Designing a minibinder against a putative zinc-binding protein

An aspartate stands out at this site, its negative charge projecting from a helix among small alanines. It belongs to the target, a putative zinc-binding protein from Pseudomonadota. All structures and binding changes here are computed by a model, not measured.

Target sequence: MTHHHNHLPLVYSCSGCSSAAQLANHLAVKLDRAGLAEMSCIAGIGGGVPSLVRKAQEAQAAGRPIMALDGCALACVQACLDSRQVQASVHVQLQKLGVKKVYHEGFVPDQAGALFDRLAAQALELSSRAAGEEAKGCGGHGGCACAA

Starting binder, 94 residues: SRSHRRFRRILRELRRLADPGDKDVQRIIDALERLIEIIRKNPNVNVEAAERYLDSLERDAEEALERDRRAAKRKIREIKRALREMDRERRRRQ

This is the structural model for those sequences.
Amino acid sequence: MTHHHNHLPLVYSCSGCSSAAQLANHLAVKLDRAGLAEMSCIAGIGGGVPSLVRKAQEAQAAGRPIMALDGCALACVQACLDSRQVQASVHVQLQKLGVKKVYHEGFVPDQAGALFDRLAAQALELSSRAAGEEAKGCGGHGGCACAA
Amino acid sequence: SRSHRRFRRILRELRRLADPGDKDVQRIIDALERLIEIIRKNPNVNVEAAERYLDSLERDAEEALERDRRAAKRKIREIKRALREMDRERRRRQ
């Protein structure tokens, strides 16, 4: 049931009350709902929940892309992944893309759409490159069922 | 390629029909252009994922249209209020 999603990126988002953190979470959820990525729990990575840490580590070992969405320069998602020897394929810091950090308020909807489009394109490109690299390895000179 | 030329033609037609001032539509057009380039660059593009992304853009377009509909309704209500005020002023002068 999940075999045809092996190349979909895992996405992790920061979890905080700032507008940037809320936007990061919103974007990750939207990627998952759109079927462009699979959202997993960053709290489980930080807390060392064995099945969640294993999922991230196995994804990295298998060449499955990992997207890390941080709201600000503290880069908590990246730090959590680093603590479990997982390196994201793409790390996005929303403040570097012009997102203002405002506490106790939500994010600006217009900005969310444009950022989602950029992240969706990255997710699609990551999954397409992963599929292409698997096809080369499997079908260098022969038919590999996984390439079909 | 034939597919790329077809995609570019469809995009040009959409740009011709779209209001340049409509930020939602312009974002969707930009997203489509980006998608066409990804397809061109990646011969192993995951068609199912691309179609899911297109479904997402369609949903965004539907939300934008609904937002415009609600905005129009609000403007109509403002006009109704203005008409009632005008009517009250005319009656006071009679």

The binder presents its second and third helices. Along helix 2, Arg27, Ala31, Arg34 and Ile38 follow the target helix from Gly113, past that aspartate, Asp117, to Leu124. From helix 3, Ala50, Arg52 and Tyr53 meet the same helix and a target loop around Gly35. Each round makes substitutions in the running best, initially this starting binder.

Round 1. The sequence containing arginine 27 to lysine, alanine 31 to glycine and arginine 34 to leucine is predicted to bind the target more loosely. The original helix 2 residues rest against target Gly113, Ala114, Asp117 and Ala121, whereas the variant cannot be placed reliably. Glycine may destabilize the helix, but the three effects cannot be separated.

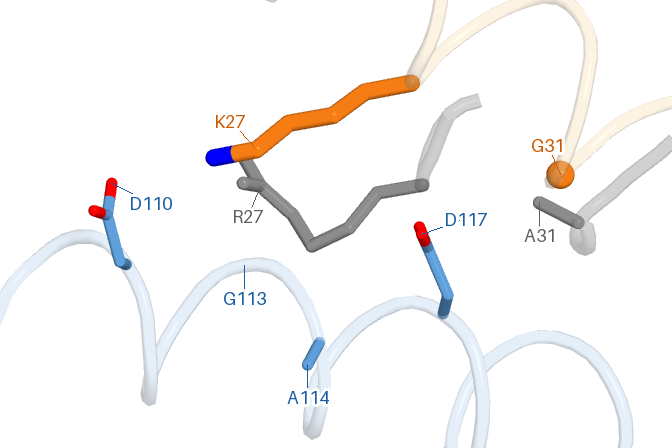
Arginine 27 to lysine and alanine 31 to glycine near target Ala114 and Asp117, with old side chains gray, new ones orange and target residues blue. Here and below, any dashes link polar atoms that lie close in one sampled model; only those that persist from model to model count as bonds in the text.

Round 2. Arginine 27 to tyrosine and asparagine 42 to lysine, when placed in the running best, shift predicted binding unfavorably. Arg27 meets target Gly113 and Ala114, and loop residue Asn42 meets target Ser128, so both ends of the contact strip change at once. No dependable model of the complex shows which matters more.

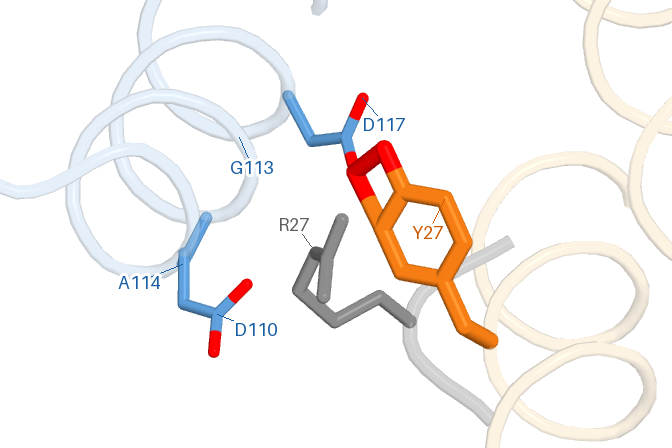
Arginine 27 to tyrosine beside target Gly113, Ala114 and Asp117.

Round 3. Isoleucine 38 to tryptophan, compared with the running best, produces about equivalent computed binding. The large ring keeps target Leu124 but trades Ala121 for Glu125 and Ser128. Binder Arg34 gains a salt bridge to target Asp117, and binder Asn46 replaces Asn42 against Ser128. These exchanges may cancel out, and isoleucine stays.

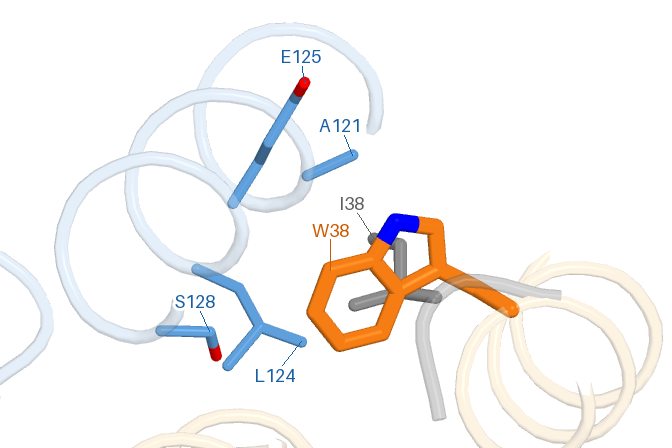
Isoleucine 38 to tryptophan among target Ala121, Leu124, Glu125 and Ser128.

Round 4. Combining arginine 27 to proline, asparagine 42 to aspartate and asparagine 44 to histidine is a predicted loss for binding. The two loop asparagines originally touch target Ser128 and Gly132; the new contacts are uncertain. Proline lacks the backbone hydrogen-bond donor that a helix uses, making it a plausible but unproven cause.

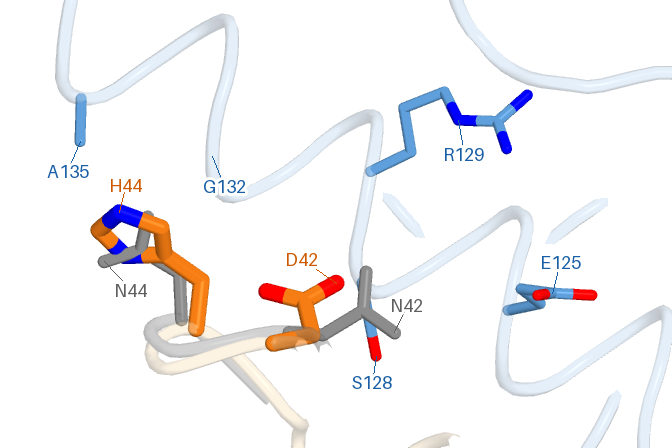
Asparagine 42 to aspartate and asparagine 44 to histidine near target Ser128 and Gly132.

Round 5. The sequence containing arginine 27 to histidine, isoleucine 38 to threonine and asparagine 44 to glutamate is expected to bind more loosely. Its position on the target is unresolved. Small, polar threonine may cover target Ala121 and Leu124 less well than isoleucine, though Arg27 is again lost too.

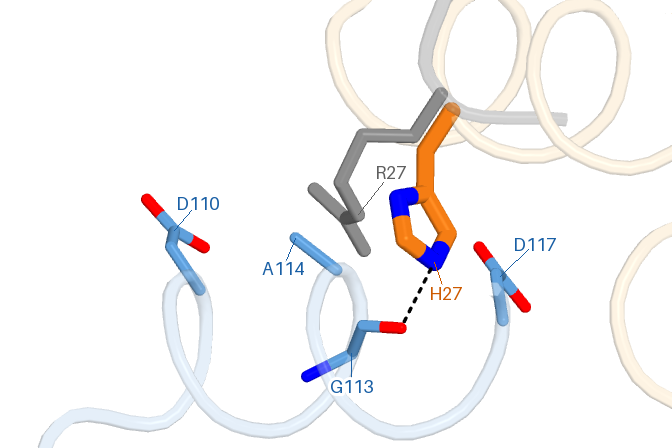
Arginine 27 to histidine near target Gly113, Ala114 and Asp117.

Round 6. Arginine 52 to glutamate, placed in the running best, leaves predicted binding about where it was. Arg52, on helix 3, lies against target Ala34 and Gly35 and hydrogen-bonds to the Gly35 backbone. Glutamate cannot donate that bond, and without a trustworthy structure the tolerance goes unexplained. The starting binder remains the running best.

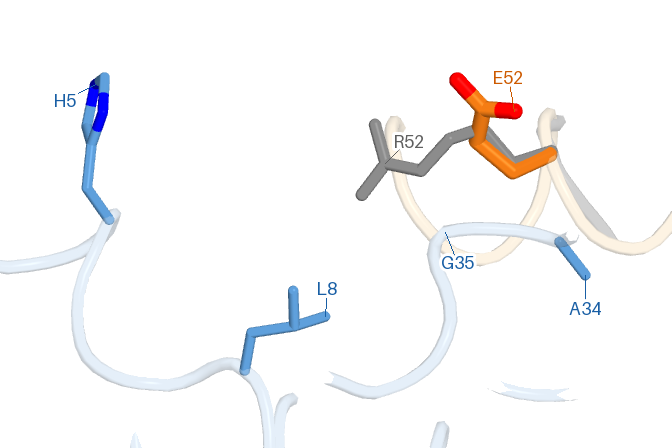
Arginine 52 to glutamate beside target Ala34 and Gly35.

Round 7. Glutamate 66 to lysine, compared with the running best, produces tighter modelled binding. Neither side chain at this loop position makes lasting contact with the target. Elsewhere, binder Asn46 gains a hydrogen bond to target Ser127, so the charge reversal may act indirectly, although the contacts do not show how. Lys66 is carried forward.

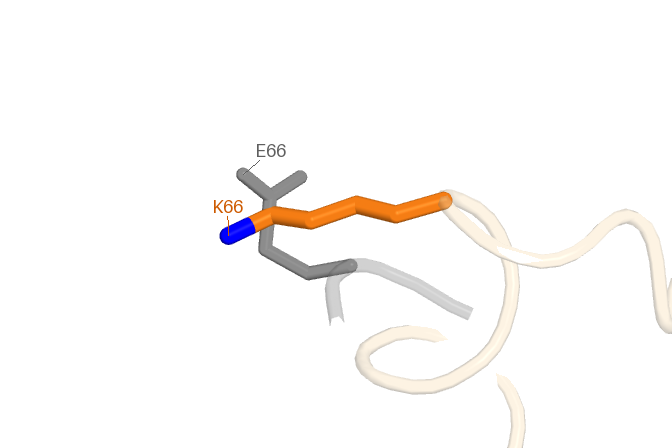
Glutamate 66 to lysine, with no target residue near enough to draw.

Round 8. Serine 56 to histidine is roughly binding-neutral in the prediction. On helix 3, serine only grazes target Phe116, while histidine lies against both Phe116 and Lys30. Extra contact is thus no guarantee of improvement, and the substitution is set aside.

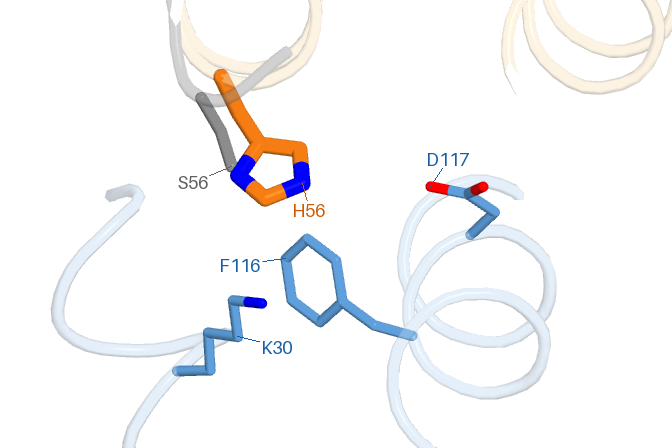
Serine 56 to histidine beside target Lys30, Phe116 and Asp117.

Round 9. The sequence containing arginine 27 to methionine and lysine 41 to asparagine is predicted to bind more loosely. In the running best, Arg27 forms a salt bridge with target Asp117 and a hydrogen bond to the Gly113 backbone, while binder Lys41 has no consistent partner. Methionine can make neither bond, a likely explanation, although the variant's placement is uncertain.

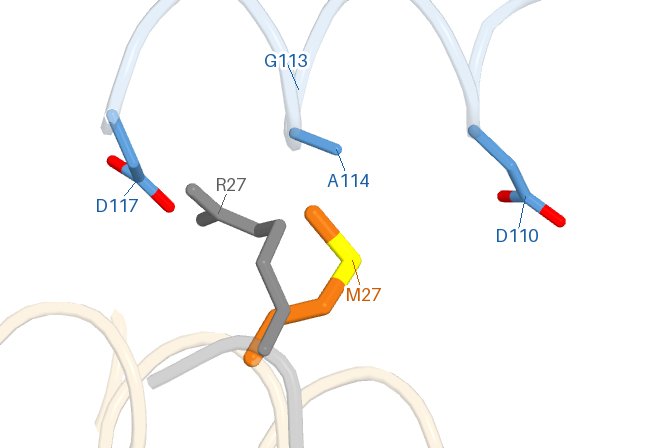
Arginine 27 to methionine near target Gly113 and Asp117.

Round 10. Arginine 34 to leucine, isoleucine 38 to arginine and glutamate 48 to methionine, placed in the running best, shift computed binding very unfavorably. Binder Arg34 and Ile38 share target Ala121, Ile38 also covers Leu124, and Glu48 on helix 3 makes no regular contact. No reliable complex emerges, but a charge at position 38 plausibly suits this nonpolar patch poorly.

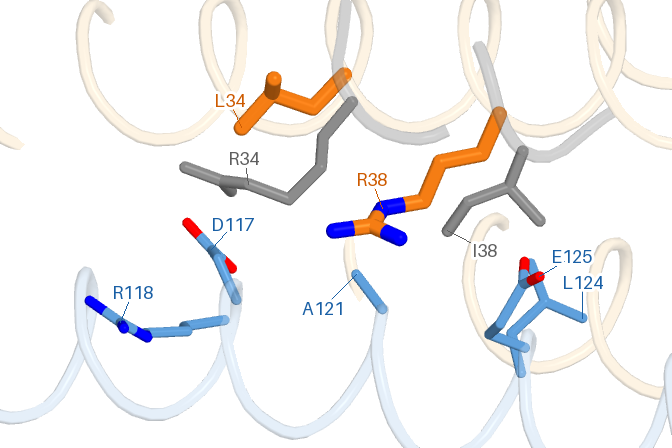
Arginine 34 to leucine and isoleucine 38 to arginine facing target Ala121 and Leu124.

Round 11. Asparagine 42 to histidine, valine 45 to proline and serine 56 to histidine together produce tighter predicted binding than the running best. His42 reaches target Glu125 and Arg129 as well as Ser128. Pro45, like valine, only brushes Ser128, and His56 rests on target Phe116. Binder Leu35 gains target Leu124, while binder Asn44 leaves Gly132. Since His56 alone is neutral, the loop changes probably contribute, perhaps through broader contact or greater stiffness. All three are kept.

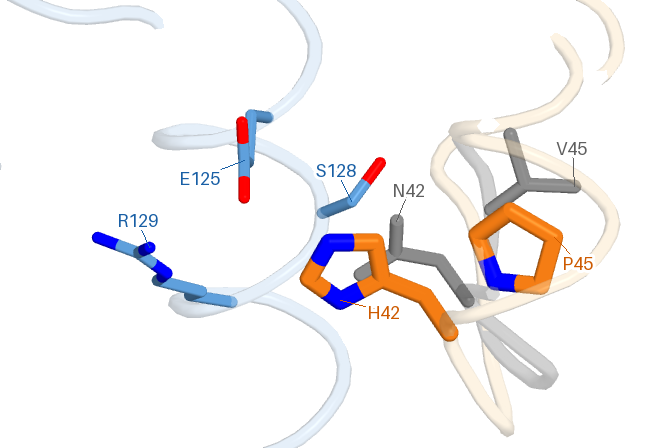
Asparagine 42 to histidine and valine 45 to proline near target Glu125, Ser128 and Arg129.

Round 12. Asparagine 46 to tryptophan is a modelled loss for binding. The ring adds contacts with target His4, His7 and Leu8, and the backbone bond to Ser128 survives, but the hydrogen bond to Ser127 disappears. That small polar interaction appears to be worth more than the added bulk.

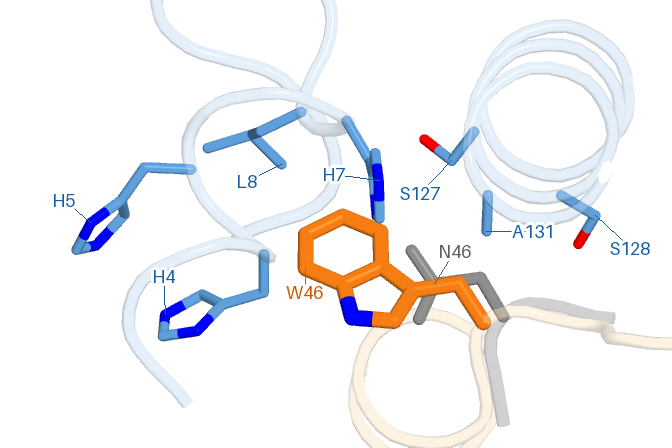
Asparagine 46 to tryptophan among target His4, His7, Leu8 and Ser127.

Round 13. The sequence containing arginine 27 to lysine and isoleucine 38 to valine is expected to bind more loosely. Lysine keeps the charge yet scarcely reaches target Ala114 and Asp117, losing the salt bridge. Valine retains target Leu124 and Glu125 but loses Ala121, and binder Arg34 approaches the similarly charged target Arg118. Both substitutions shorten a side chain, suggesting that reach matters.

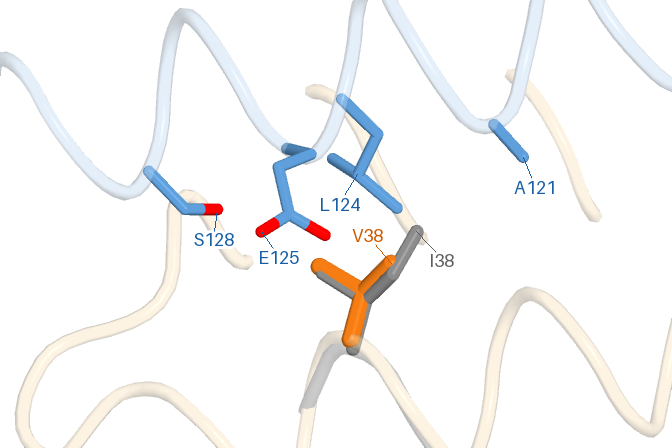
Isoleucine 38 to valine beside target Ala121, Leu124 and Glu125.

Round 14. Glutamate 48 to glycine and alanine 49 to lysine, placed in the running best, shift predicted binding sharply for the worse. Glu48 has no stable partner, while Ala49 lightly touches target Leu36, Leu124 and Ser127. Lysine may crowd that space and glycine may weaken helix 3, but the new arrangement is too uncertain to tell.

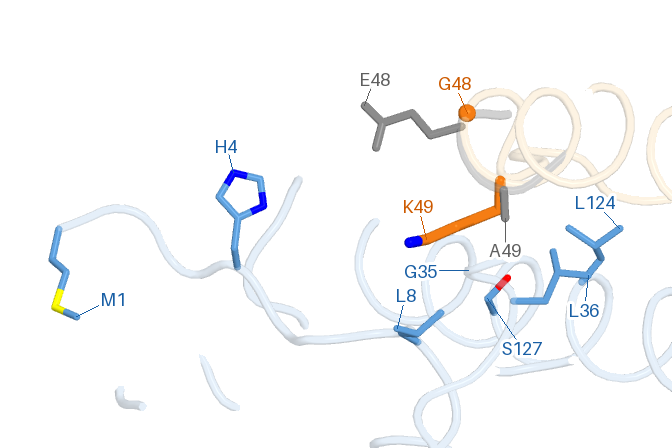
Glutamate 48 to glycine and alanine 49 to lysine near target Leu36, Leu124 and Ser127.

Round 15. Isoleucine 38 to phenylalanine, proline 45 to histidine and tyrosine 53 to asparagine produce far looser computed binding than the running best. Tyr53 sits against target Leu36 and Ala120 and hydrogen-bonds to Asp117; the variant finds no convincing fit. Because position 38 tolerates tryptophan in round 3, suspicion falls more on losing the tyrosine ring or the proline.

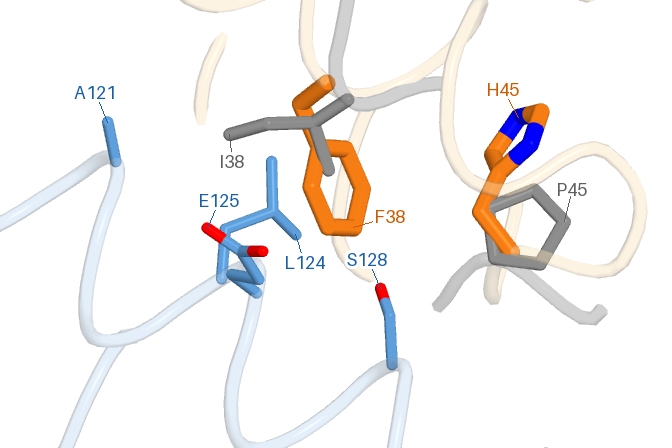
Isoleucine 38 to phenylalanine and proline 45 to histidine, overlaid on the earlier pose near target Leu124 and Ser128.

Round 16. Tyrosine 53 to phenylalanine with leucine 65 to phenylalanine is a large predicted gain for binding. Phe53 gives up the hydrogen bond but lies against target Asp117 and Ala121 in addition to Leu36 and Ala120. Binder His42 gains a hydrogen bond to target Glu125, while binder Leu35 leaves Leu124 and binder Arg34 nears the positive Arg118. Better seating of the ring is the natural inference, as loop position 65 has no persistent contact before or after, but round 7 warns against dismissing such positions. Both are kept.

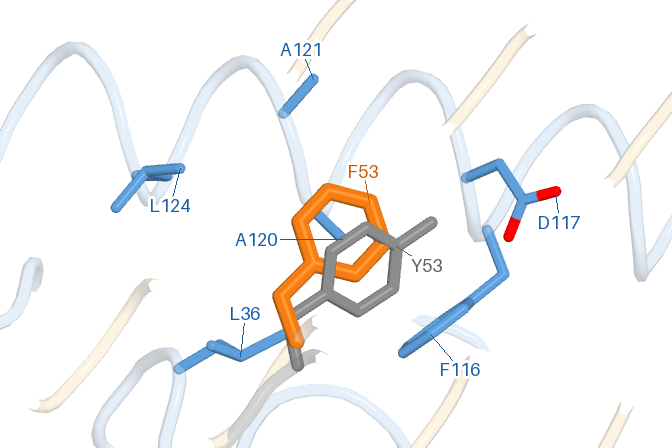
Tyrosine 53 to phenylalanine among target Leu36, Asp117, Ala120 and Ala121.

The overall best carries His42, Pro45, Phe53, His56, Phe65 and Lys66, and is predicted to bind far more tightly than the start, with a confidently modelled interface.

Final sequence: SRSHRRFRRILRELRRLADPGDKDVQRIIDALERLIEIIRKHPNPNVEAAERFLDHLERDAEEAFKRDRRAAKRKIREIKRALREMDRERRRRQ

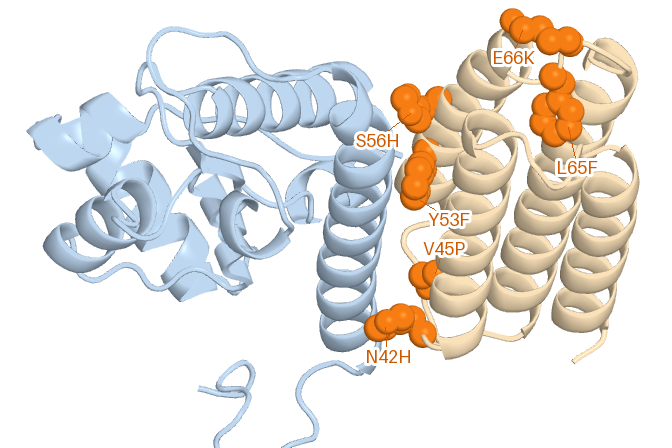
The final complex, with the target pale blue, the binder pale orange and side chains that differ from the start as orange spheres.

The predictions favor a binder that meets target Asp117 with arginine at 27 and covers the nonpolar surface of Leu36, Ala120, Ala121 and Leu124 with phenylalanine at 53 and a sizable hydrophobic residue at 38. Small alanines remain at binder positions 31, 49 and 50. In the binder loop, the models favor hydrogen-bonding side chains, His42 for target Glu125 and Asn46 for target Ser127, accompanied by Pro45; away from the interface, they prefer lysine to glutamate at 66. They disfavor tryptophan at 46 and, on the evidence of combined substitutions only, replacing Arg27, putting glycine in the helices, shrinking or charging position 38, placing lysine at 49, or removing the ring at 53.